The target is an archaeal DsrE family protein with this sequence: MKTLTIILKSGAMMNMDGNFAVKLAESALKKGHKVNMFFYGEGITAIIDKQAPKRFPNLGTTIKELMDKGMVVAACSTCANARGIYEENVIEGCKIGSLTNDLSKYIADSDRVITLTR

The starting binder is a nanobody, numbered sequentially rather than by an antibody scheme: QVQLVESGGGLVQPGGSLRLSCAASGFTFDEYMMNWVRQPPGKGLEWVSDILAYGGSATYADSVEGRFTIIRDNDKKMVYLQMTSLKTEDTAVYYCARGYVRYYSSSPRYRFNYEGQGTQVTVSS

Backbone model:
């Protein structure tokens, strides 16, 4: 068992990074690894509650399902609040956290860290 | 249709032991983390423990750490809670739950749907 941290910086509809992130996370979980996902910058949009894409996979629903499979998630509070995003409008169970208390801990505890960005 | 059936509760004296069981069906059991949650009489829900899918590390509430052990059997689709050194404060209805139950916001919060009937544990002299 190893620990993977994925840092998602890309917006939900910006490119395919969110879609890749969730497929990678699911594959790692199925192999018995721990997975952390941290949402930073525009990546915050992936955890907004009540997403309803018509022609694309729903990242919010997928992230919620991966949490039920053991994925640990946190989001940058500065990034979220700057976009009007708070605990009441994110996926139930998603932590609004910090670089110091959450991301640094995720990185320190991980065997691999992958950042998805442009 | 997720089904969870808890059993193994009973009346026990302080310092005693019990093992709770949870039989699961209706979902891909090995893919999901599993939990024990309890509801003391006249009080709200209290998360007790969880165990991850796939190779299964476990986490415990401070109040039960060192006394309770969560165990899963993916072949039998069972979750167990081995309780020892029981205290009167452990008196509650115990439920198992699928998925991510306890999370932190401004205060601890629970995502919990009462999928099973629960099993009563009573610790009394």
């Amino acid at each position: 068992m190893k620990t993977l941290t994925i840092i998602l910086k890309s917006g939900a509809m910006m490119n395919m990074d969110g879609n890749f992130a969730v497929k990678l996370a699911e594959s790692a979980l199925k192999k018995g690894h721990k997975v952390n996902m941290f949402f930073y910058g525009e990546g915050i949009t992936a955890i907004i509650d009540k997403q309803a894409p018509k022609r694309f996979p729903n990242l919010g629903t997928t992230i919620k399902e991966l949490m039920d499979k053991g994925m640990v998630v946190a989001a940058c509070s500065t990034c979220a609040n700057a976009r009007g995003i708070y605990e009441e409008n994110v996926i139930e169970g998603c932590k609004i956290g910090s670089l110091t208390n959450d991301l640094s801990k995720y990185i320190a505890d991980s065997d691999r860290v992958i950042t998805l960005t442009r | 249709q997720v089904q969870l059936v808890e059993s193994g509760g009973g009346l026990v004296q302080p310092g005693g032991s019990l093992r709770l069981s949870c039989a699961a069906s209706g979902f891909t059991f090995d893919e999901y983390m599993m939990n024990w949650v309890r509801q003391p009489p006249g009080k709200g829900l209290e998360w007790v423990s969880d165990i991850l899918a796939y190779g299964g590390s476990a986490t415990y509430a401070d109040s039960v750490e060192g006394r309770f052990t969560i165990i899963r059997d993916n072949d039998k689709k069972m979750v167990y809670l081995q309780m020892t050194s029981l205290k009167t404060e452990d008196t509650a209805v115990y439920y198992c739950a699928r998925g991510y139950v306890r999370y932190y916001s401004s205060s601890p919060r629970y995502r919990f749907n009462y999928e099973g009937q629960g099993t009563q544990v009573t610790v009394s002299s």

Every structure and outcome here is a computed prediction, and none has been measured.

What happens when the binder has arginine in place of Glu31, serine in place of Tyr100 and lysine in place of Tyr104? On the target, Glu31 makes a salt bridge with Lys69, Tyr100 rests on Met67 and Gly93 while its backbone hydrogen-bonds to Asp68, and Tyr104 grazes Lys95. The result is a large predicted loss, and the starting design stays. The variant has no reliable placement on the target. Charge repulsion and the missing rings are plausible causes, but they cannot be separated here.

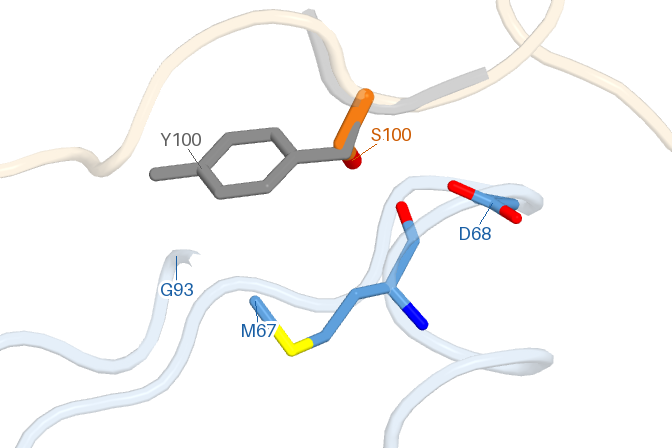
Serine in place of Tyr100, laid onto the earlier pose, with the old side chain gray, the new one orange and target Met67, Asp68 and Gly93 blue. The close-ups each come from a single predicted structure, whose polar contacts are dashed; only those that persist from model to model count as bonds in the text.

And if the only change is glycine in place of Tyr100, removing the ring that lies on target Met67 and Gly93? The calculation disfavors it, and the binder's position is again uncertain. Tyr100 therefore matters in its own right, probably because its ring covers that patch, though glycine may also loosen the loop.

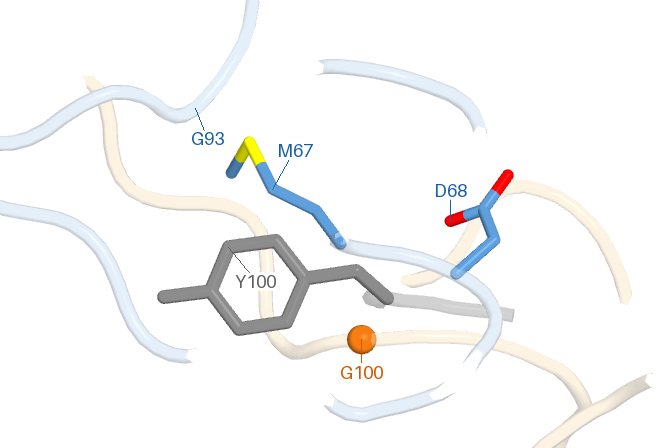
Glycine in place of Tyr100, beside target Met67, Asp68 and Gly93.

What about aspartate in place of Met33, phenylalanine in place of Tyr54 and isoleucine in place of Ser105? Met33 shares a backbone hydrogen bond with target Asp68, Tyr54 leans on target Leu29, Lys30 and Gly32, and Ser105 meets target Glu87. This variant is strongly disfavored by the calculation and yields no trustworthy contacts. An aspartate near the target's Asp68 could be repelled, but it is only one of three suspects.

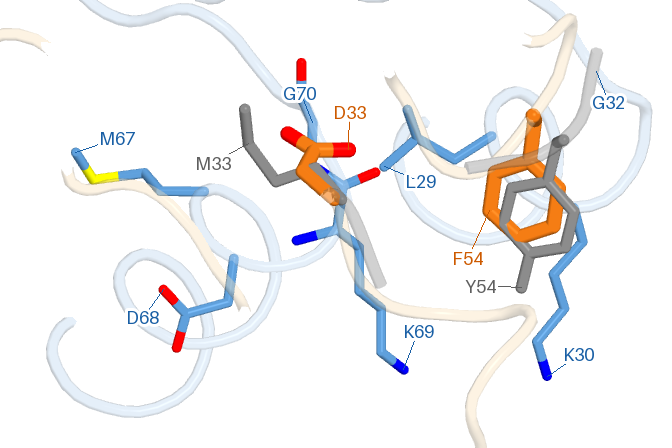
Phenylalanine in place of Tyr54 and aspartate in place of Met33, overlaid on the earlier pose near target Leu29, Lys30 and Asp68.

Can the binder take isoleucine in place of Ala53, glycine in place of Ser105 and lysine in place of Arg111? Ala53 brushes target Lys69, Ser105 touches target Glu87, and Arg111 forms a salt bridge with target Asp68 while resting against Glu92. The predicted loss is large, with no dependable pose. Lysine keeps the charge but has less reach, and isoleucine may crowd a tight spot, so either could contribute.

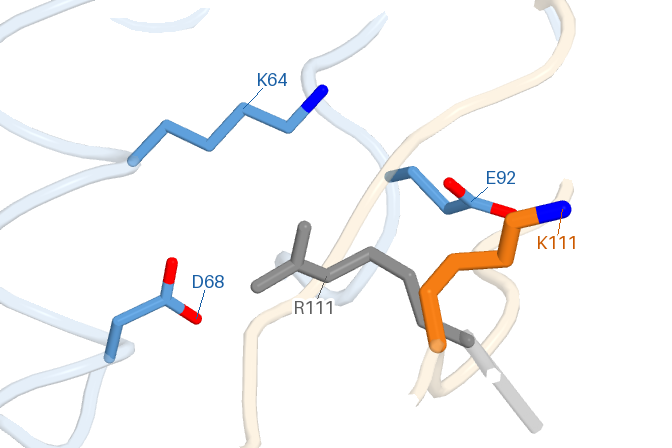
Lysine in place of Arg111, overlaid on the earlier pose with target Lys64, Asp68 and Glu92.

How does histidine in place of Met33 fare alone, where the existing contact is a backbone bond to target Asp68? The calculation strongly disfavors it and cannot place the binder reliably. Histidine has the same backbone atoms, so that contact does not explain the result. Perhaps a rigid, polar ring fits poorly where flexible methionine can adapt.

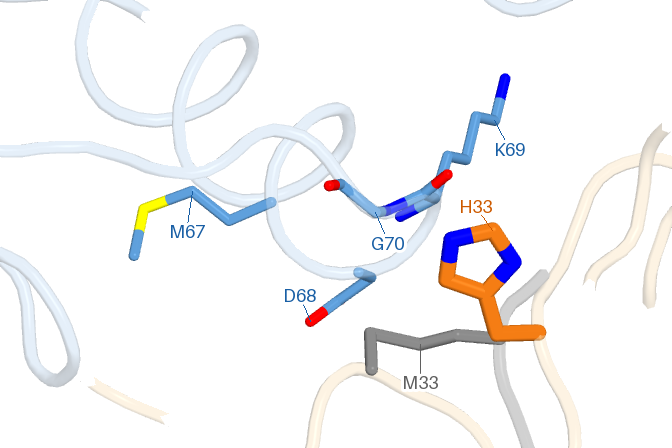
Histidine in place of Met33, with target Met67, Asp68, Lys69 and Gly70.

What follows from valine in place of Tyr54, which lies against target Leu29, Lys30 and Gly32? Predicted binding is essentially unchanged, so the starting sequence remains the best design so far. Valine reaches only Gly32, while binder Ser105 gains a hydrogen bond to target Glu87. Either the ring contributes little or the new bond makes up for it.

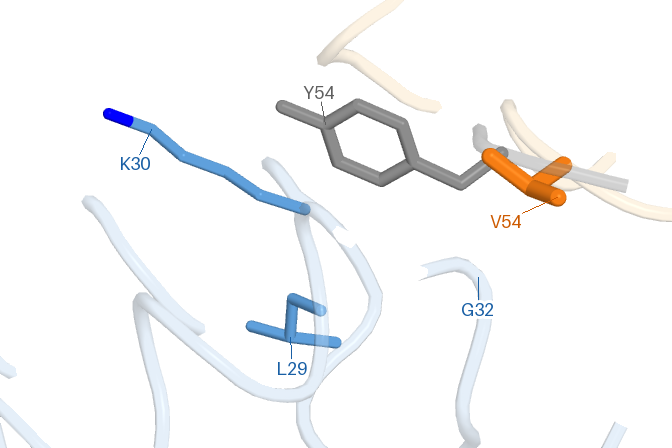
Valine in place of Tyr54, with target Leu29, Lys30 and Gly32.

Ser57 of the binder only just reaches target Lys34, so what does isoleucine in place of Ser57 do? It brings a large predicted loss, and no credible pose emerges. A faint contact need not mean spare room: a bulky, branched side chain may obstruct the target or distort its own loop.

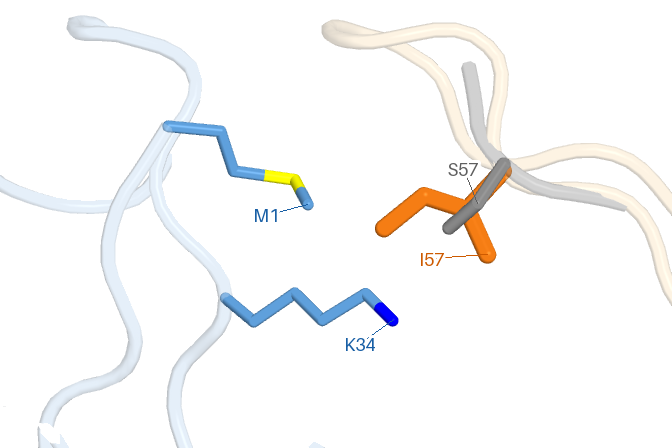
Isoleucine in place of Ser57, overlaid on the earlier pose with target Met1 and Lys34.

What of alanine in place of Gly99, alanine in place of Tyr100 and threonine in place of Ser106? Gly99 skims target Asp68, Tyr100 covers target Met67 and Gly93, and the backbone of Ser106 bonds to target Glu87. The set is heavily disfavored by the calculation, and its contacts are unresolved. That agrees with the other variants lacking Tyr100, although the accompanying changes may add to the cost.

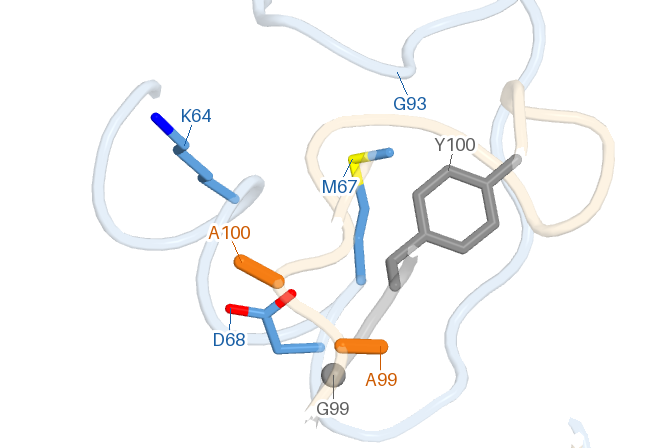
Alanines in place of Gly99 and Tyr100, overlaid on the earlier pose with target Lys64, Met67, Asp68 and Gly93.

How about glycine in place of Ser57, proline in place of Ala58 and arginine in place of Thr59? Ser57 grazes target Lys34, and the other two have no lasting contact. This is a predicted gain, and the variant becomes the best design so far. The new residues touch the target only lightly: all three reach Lys34, Gly57 also Met1, and Arg59 also Gly70 and Val72. The binder shifts, bringing its Met33 against target Asp68, Lys69 and Gly70, while its Glu31 loses the salt bridge. The benefit may come from this reseating, with no single change able to claim it.

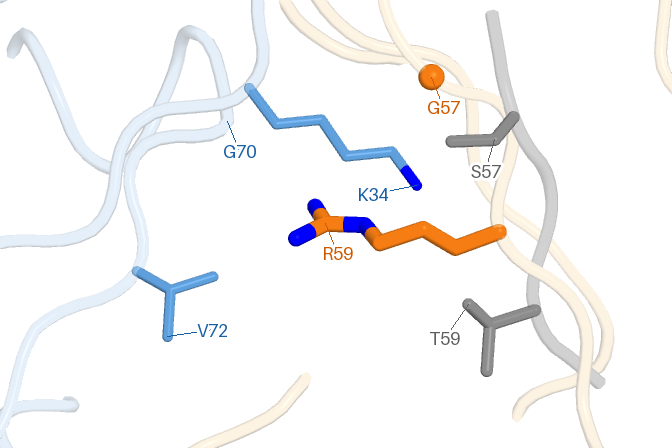
Arginine in place of Thr59 and glycine in place of Ser57, with target Lys34, Gly70 and Val72.

From there, what comes of alanine in place of Met33, asparagine in place of Leu52 and alanine in place of Gly57? Met33 lies along target Asp68 to Gly70, Leu52 rests on target Lys34 and Gly70, and Gly57 brushes target Met1 and Lys34. The answer is a predicted loss, so the variant is set aside. Ala33 keeps only the backbone bond, Asn52 bonds to the backbone of target Leu29, and Ala57 makes a backbone bond with target Gly32 and touches His33 and Lys34. However, binder Tyr100, though now touching target Glu92, loses hydrogen bonds to Asp68 and Gly93, and binder Arg111 loses its salt bridge. Those losses may outweigh the additions.

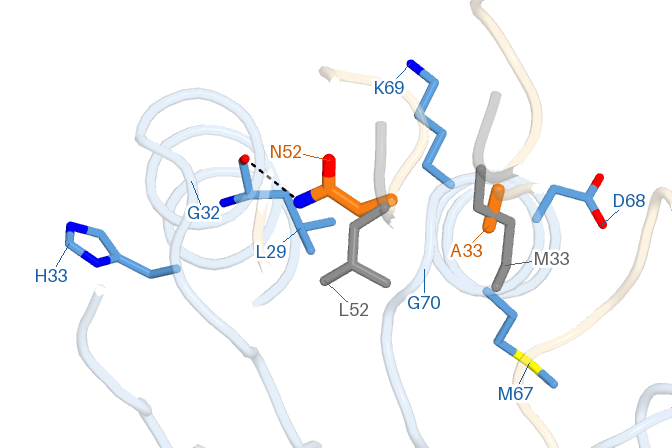
Asparagine in place of Leu52 and alanine in place of Met33, with target residues including Leu29, Gly32 and Asp68.

And asparagine in place of Leu52 by itself, replacing the side chain that meets target Lys34 and Gly70? The calculation favors it, and it is carried forward. Asn52 bonds to the backbone of target Leu29, binder Gly57 gains a backbone bond with target Gly32, and binder Arg59 and Tyr100 settle onto target Val72. Some contacts go, including the bond from Tyr100 to target Asp68. A short amide seems to suit the target's exposed backbone, which leucine's side chain cannot hydrogen-bond. A useful change can thus hide inside a disfavored set.

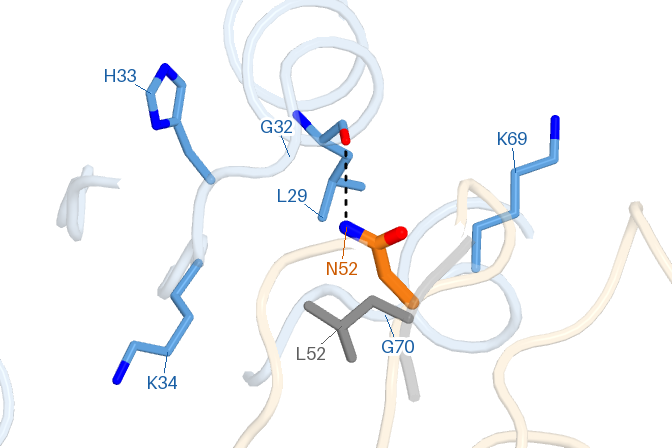
Asparagine in place of Leu52, with target residues including Leu29, Gly32, Lys34 and Gly70.

What if this design takes serine in place of Asp30, alanine in place of Met33 and glycine in place of Pro108? Only Met33 has steady contacts, with target Asp68, Lys69 and Gly70. A predicted gain follows, and all three changes are kept. Ala33 retains the backbone bond and touches Lys69, while Ser30 and Gly108 find no lasting partner. Binder Tyr100 regains its bond to target Asp68, and binder Arg102 meets target Val72. Alanine may let the binder sit closer, or the other changes may relax its loops. In hindsight, alanine at position 57 becomes the likeliest cause of the earlier loss, though it was not tested alone.

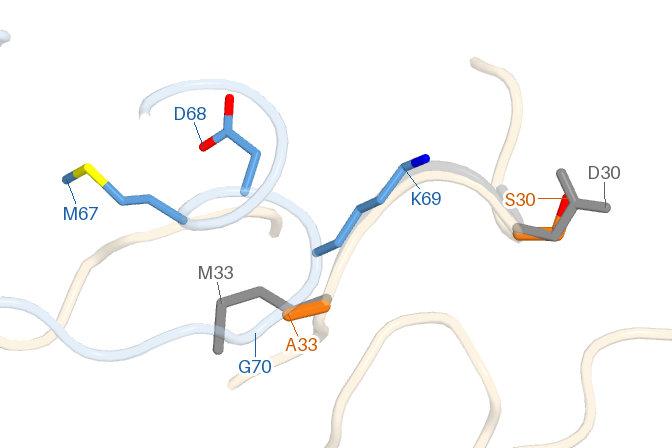
Alanine in place of Met33 and serine in place of Asp30, with target Met67, Asp68, Lys69 and Gly70.

What does tyrosine in place of Arg59 bring? By now the arginine lies on target Lys34 and Val72 and hydrogen-bonds to Asn36 and the backbone of Val35. The change is strongly disfavored by the calculation. Tyrosine preserves these contacts except the bond to Val35, which suggests that this bond, or arginine's charge and flexibility, counts for a great deal.

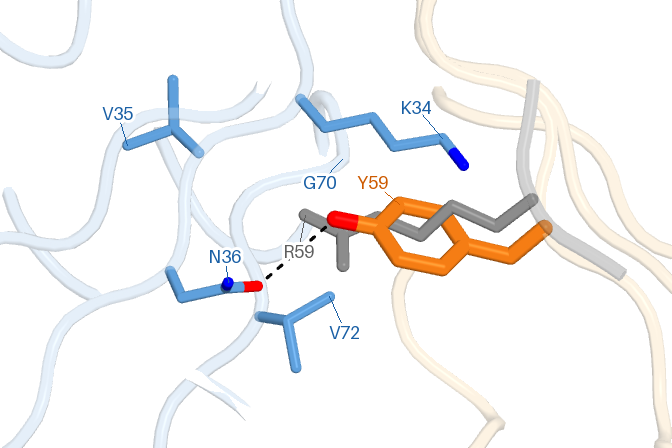
Tyrosine in place of Arg59, with target Lys34, Val35, Asn36, Gly70 and Val72.

How does the binder respond to glutamate in place of Tyr32, tyrosine in place of Gly56 and leucine in place of Arg59? Tyr32 rests on target Asp68, Gly56 skims target Gly32, and Arg59 holds the contacts just described. The predicted loss is large, and the pose is uncertain. Each change is suspect: glutamate puts like charges together, tyrosine adds bulk, and leucine cannot make arginine's side-chain hydrogen bonds.

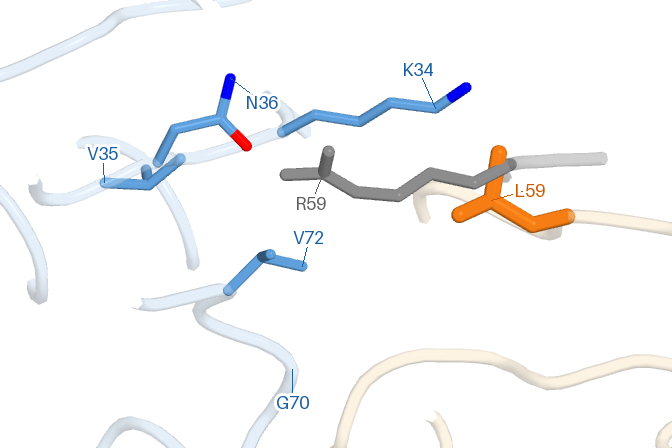
Leucine in place of Arg59, with target Lys34, Val35, Asn36, Gly70 and Val72.

What about valine in place of Asn52, the residue bonded to the backbone of target Leu29? The calculation disfavors this by a wide margin. Valine touches target Gly70 instead, and the binder shifts. Its Tyr100 picks up target Glu92, but Gly57 and Arg59 lose their bonds to target Gly32 and Val35, and Pro58 leaves target Met1. Asparagine appears to hold this whole stretch in position better than either leucine or valine.

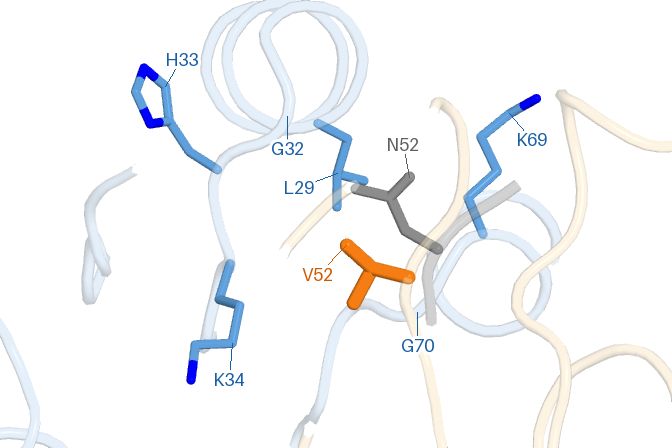
Valine in place of Asn52, with target residues including Leu29, Gly32 and Gly70.

What results from asparagine in place of Glu31, glutamine in place of Ala53 and asparagine in place of Tyr104? Glu31 grazes target Asp68 and Lys69, Ala53 sits against Lys69 with a backbone bond, and Tyr104 bonds to target Glu92 while covering it and Gly93. The variant shows a large predicted loss and has no reliable placement. Glutamine may be too long for so close an approach, and losing the tyrosine ring could matter too.

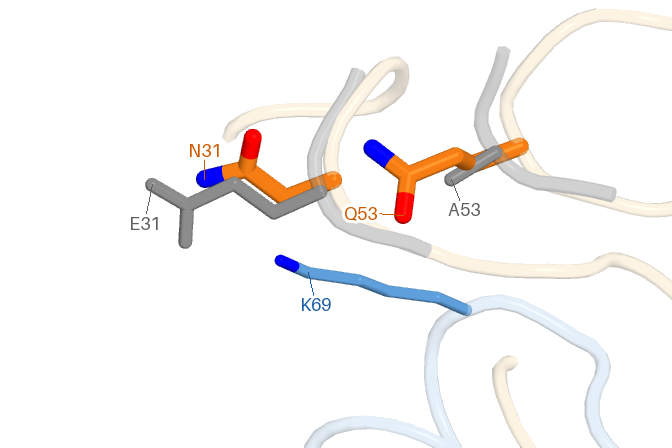
Glutamine in place of Ala53 and asparagine in place of Glu31, overlaid on the earlier pose with target Lys69.

The best design overall, a large predicted gain over the start with a confidently modelled interface, carries Ser30, Ala33, Asn52, Gly57, Pro58, Arg59 and Gly108: QVQLVESGGGLVQPGGSLRLSCAASGFTFSEYAMNWVRQPPGKGLEWVSDINAYGGGPRYADSVEGRFTIIRDNDKKMVYLQMTSLKTEDTAVYYCARGYVRYYSSSGRYRFNYEGQGTQVTVSS

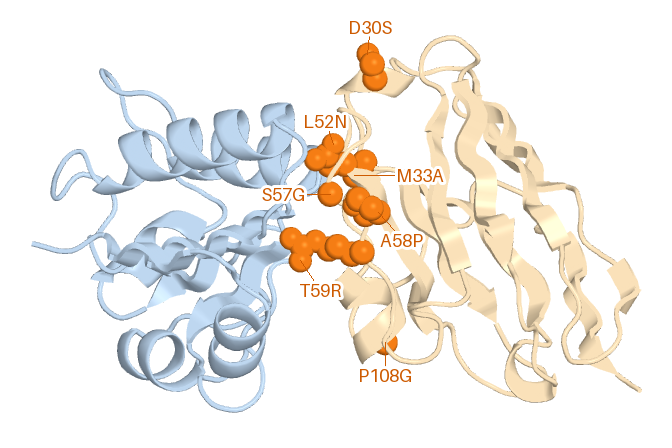
The whole final complex, with the target pale blue, the binder pale orange and side chains that differ from the start as orange spheres.

So what does this target want? The predictions favor a binder that hydrogen-bonds to its exposed backbone. Single changes give the firmest support to three binder positions: a short amide at 52 for target Leu29, arginine at 59 for target Val35 and Asn36, and tyrosine at 100 over target Met67, Val72 and Gly93.

With less certainty, they favor small residues at binder positions 33, 53 and 57, whose backbones pair with target Asp68, Lys69 and Gly32, although methionine also serves at 33. Binder Tyr32 and Tyr104 add contacts whose worth is not isolated, and the ring at 54 appears dispensable in the starting design. The predictions argue against stripping the ring from binder position 100, and against hydrophobic residues at 52, histidine at 33, bulk at 57 and tyrosine at 59. Larger residues at 53 and acidic ones near target Asp68 are probably best avoided too.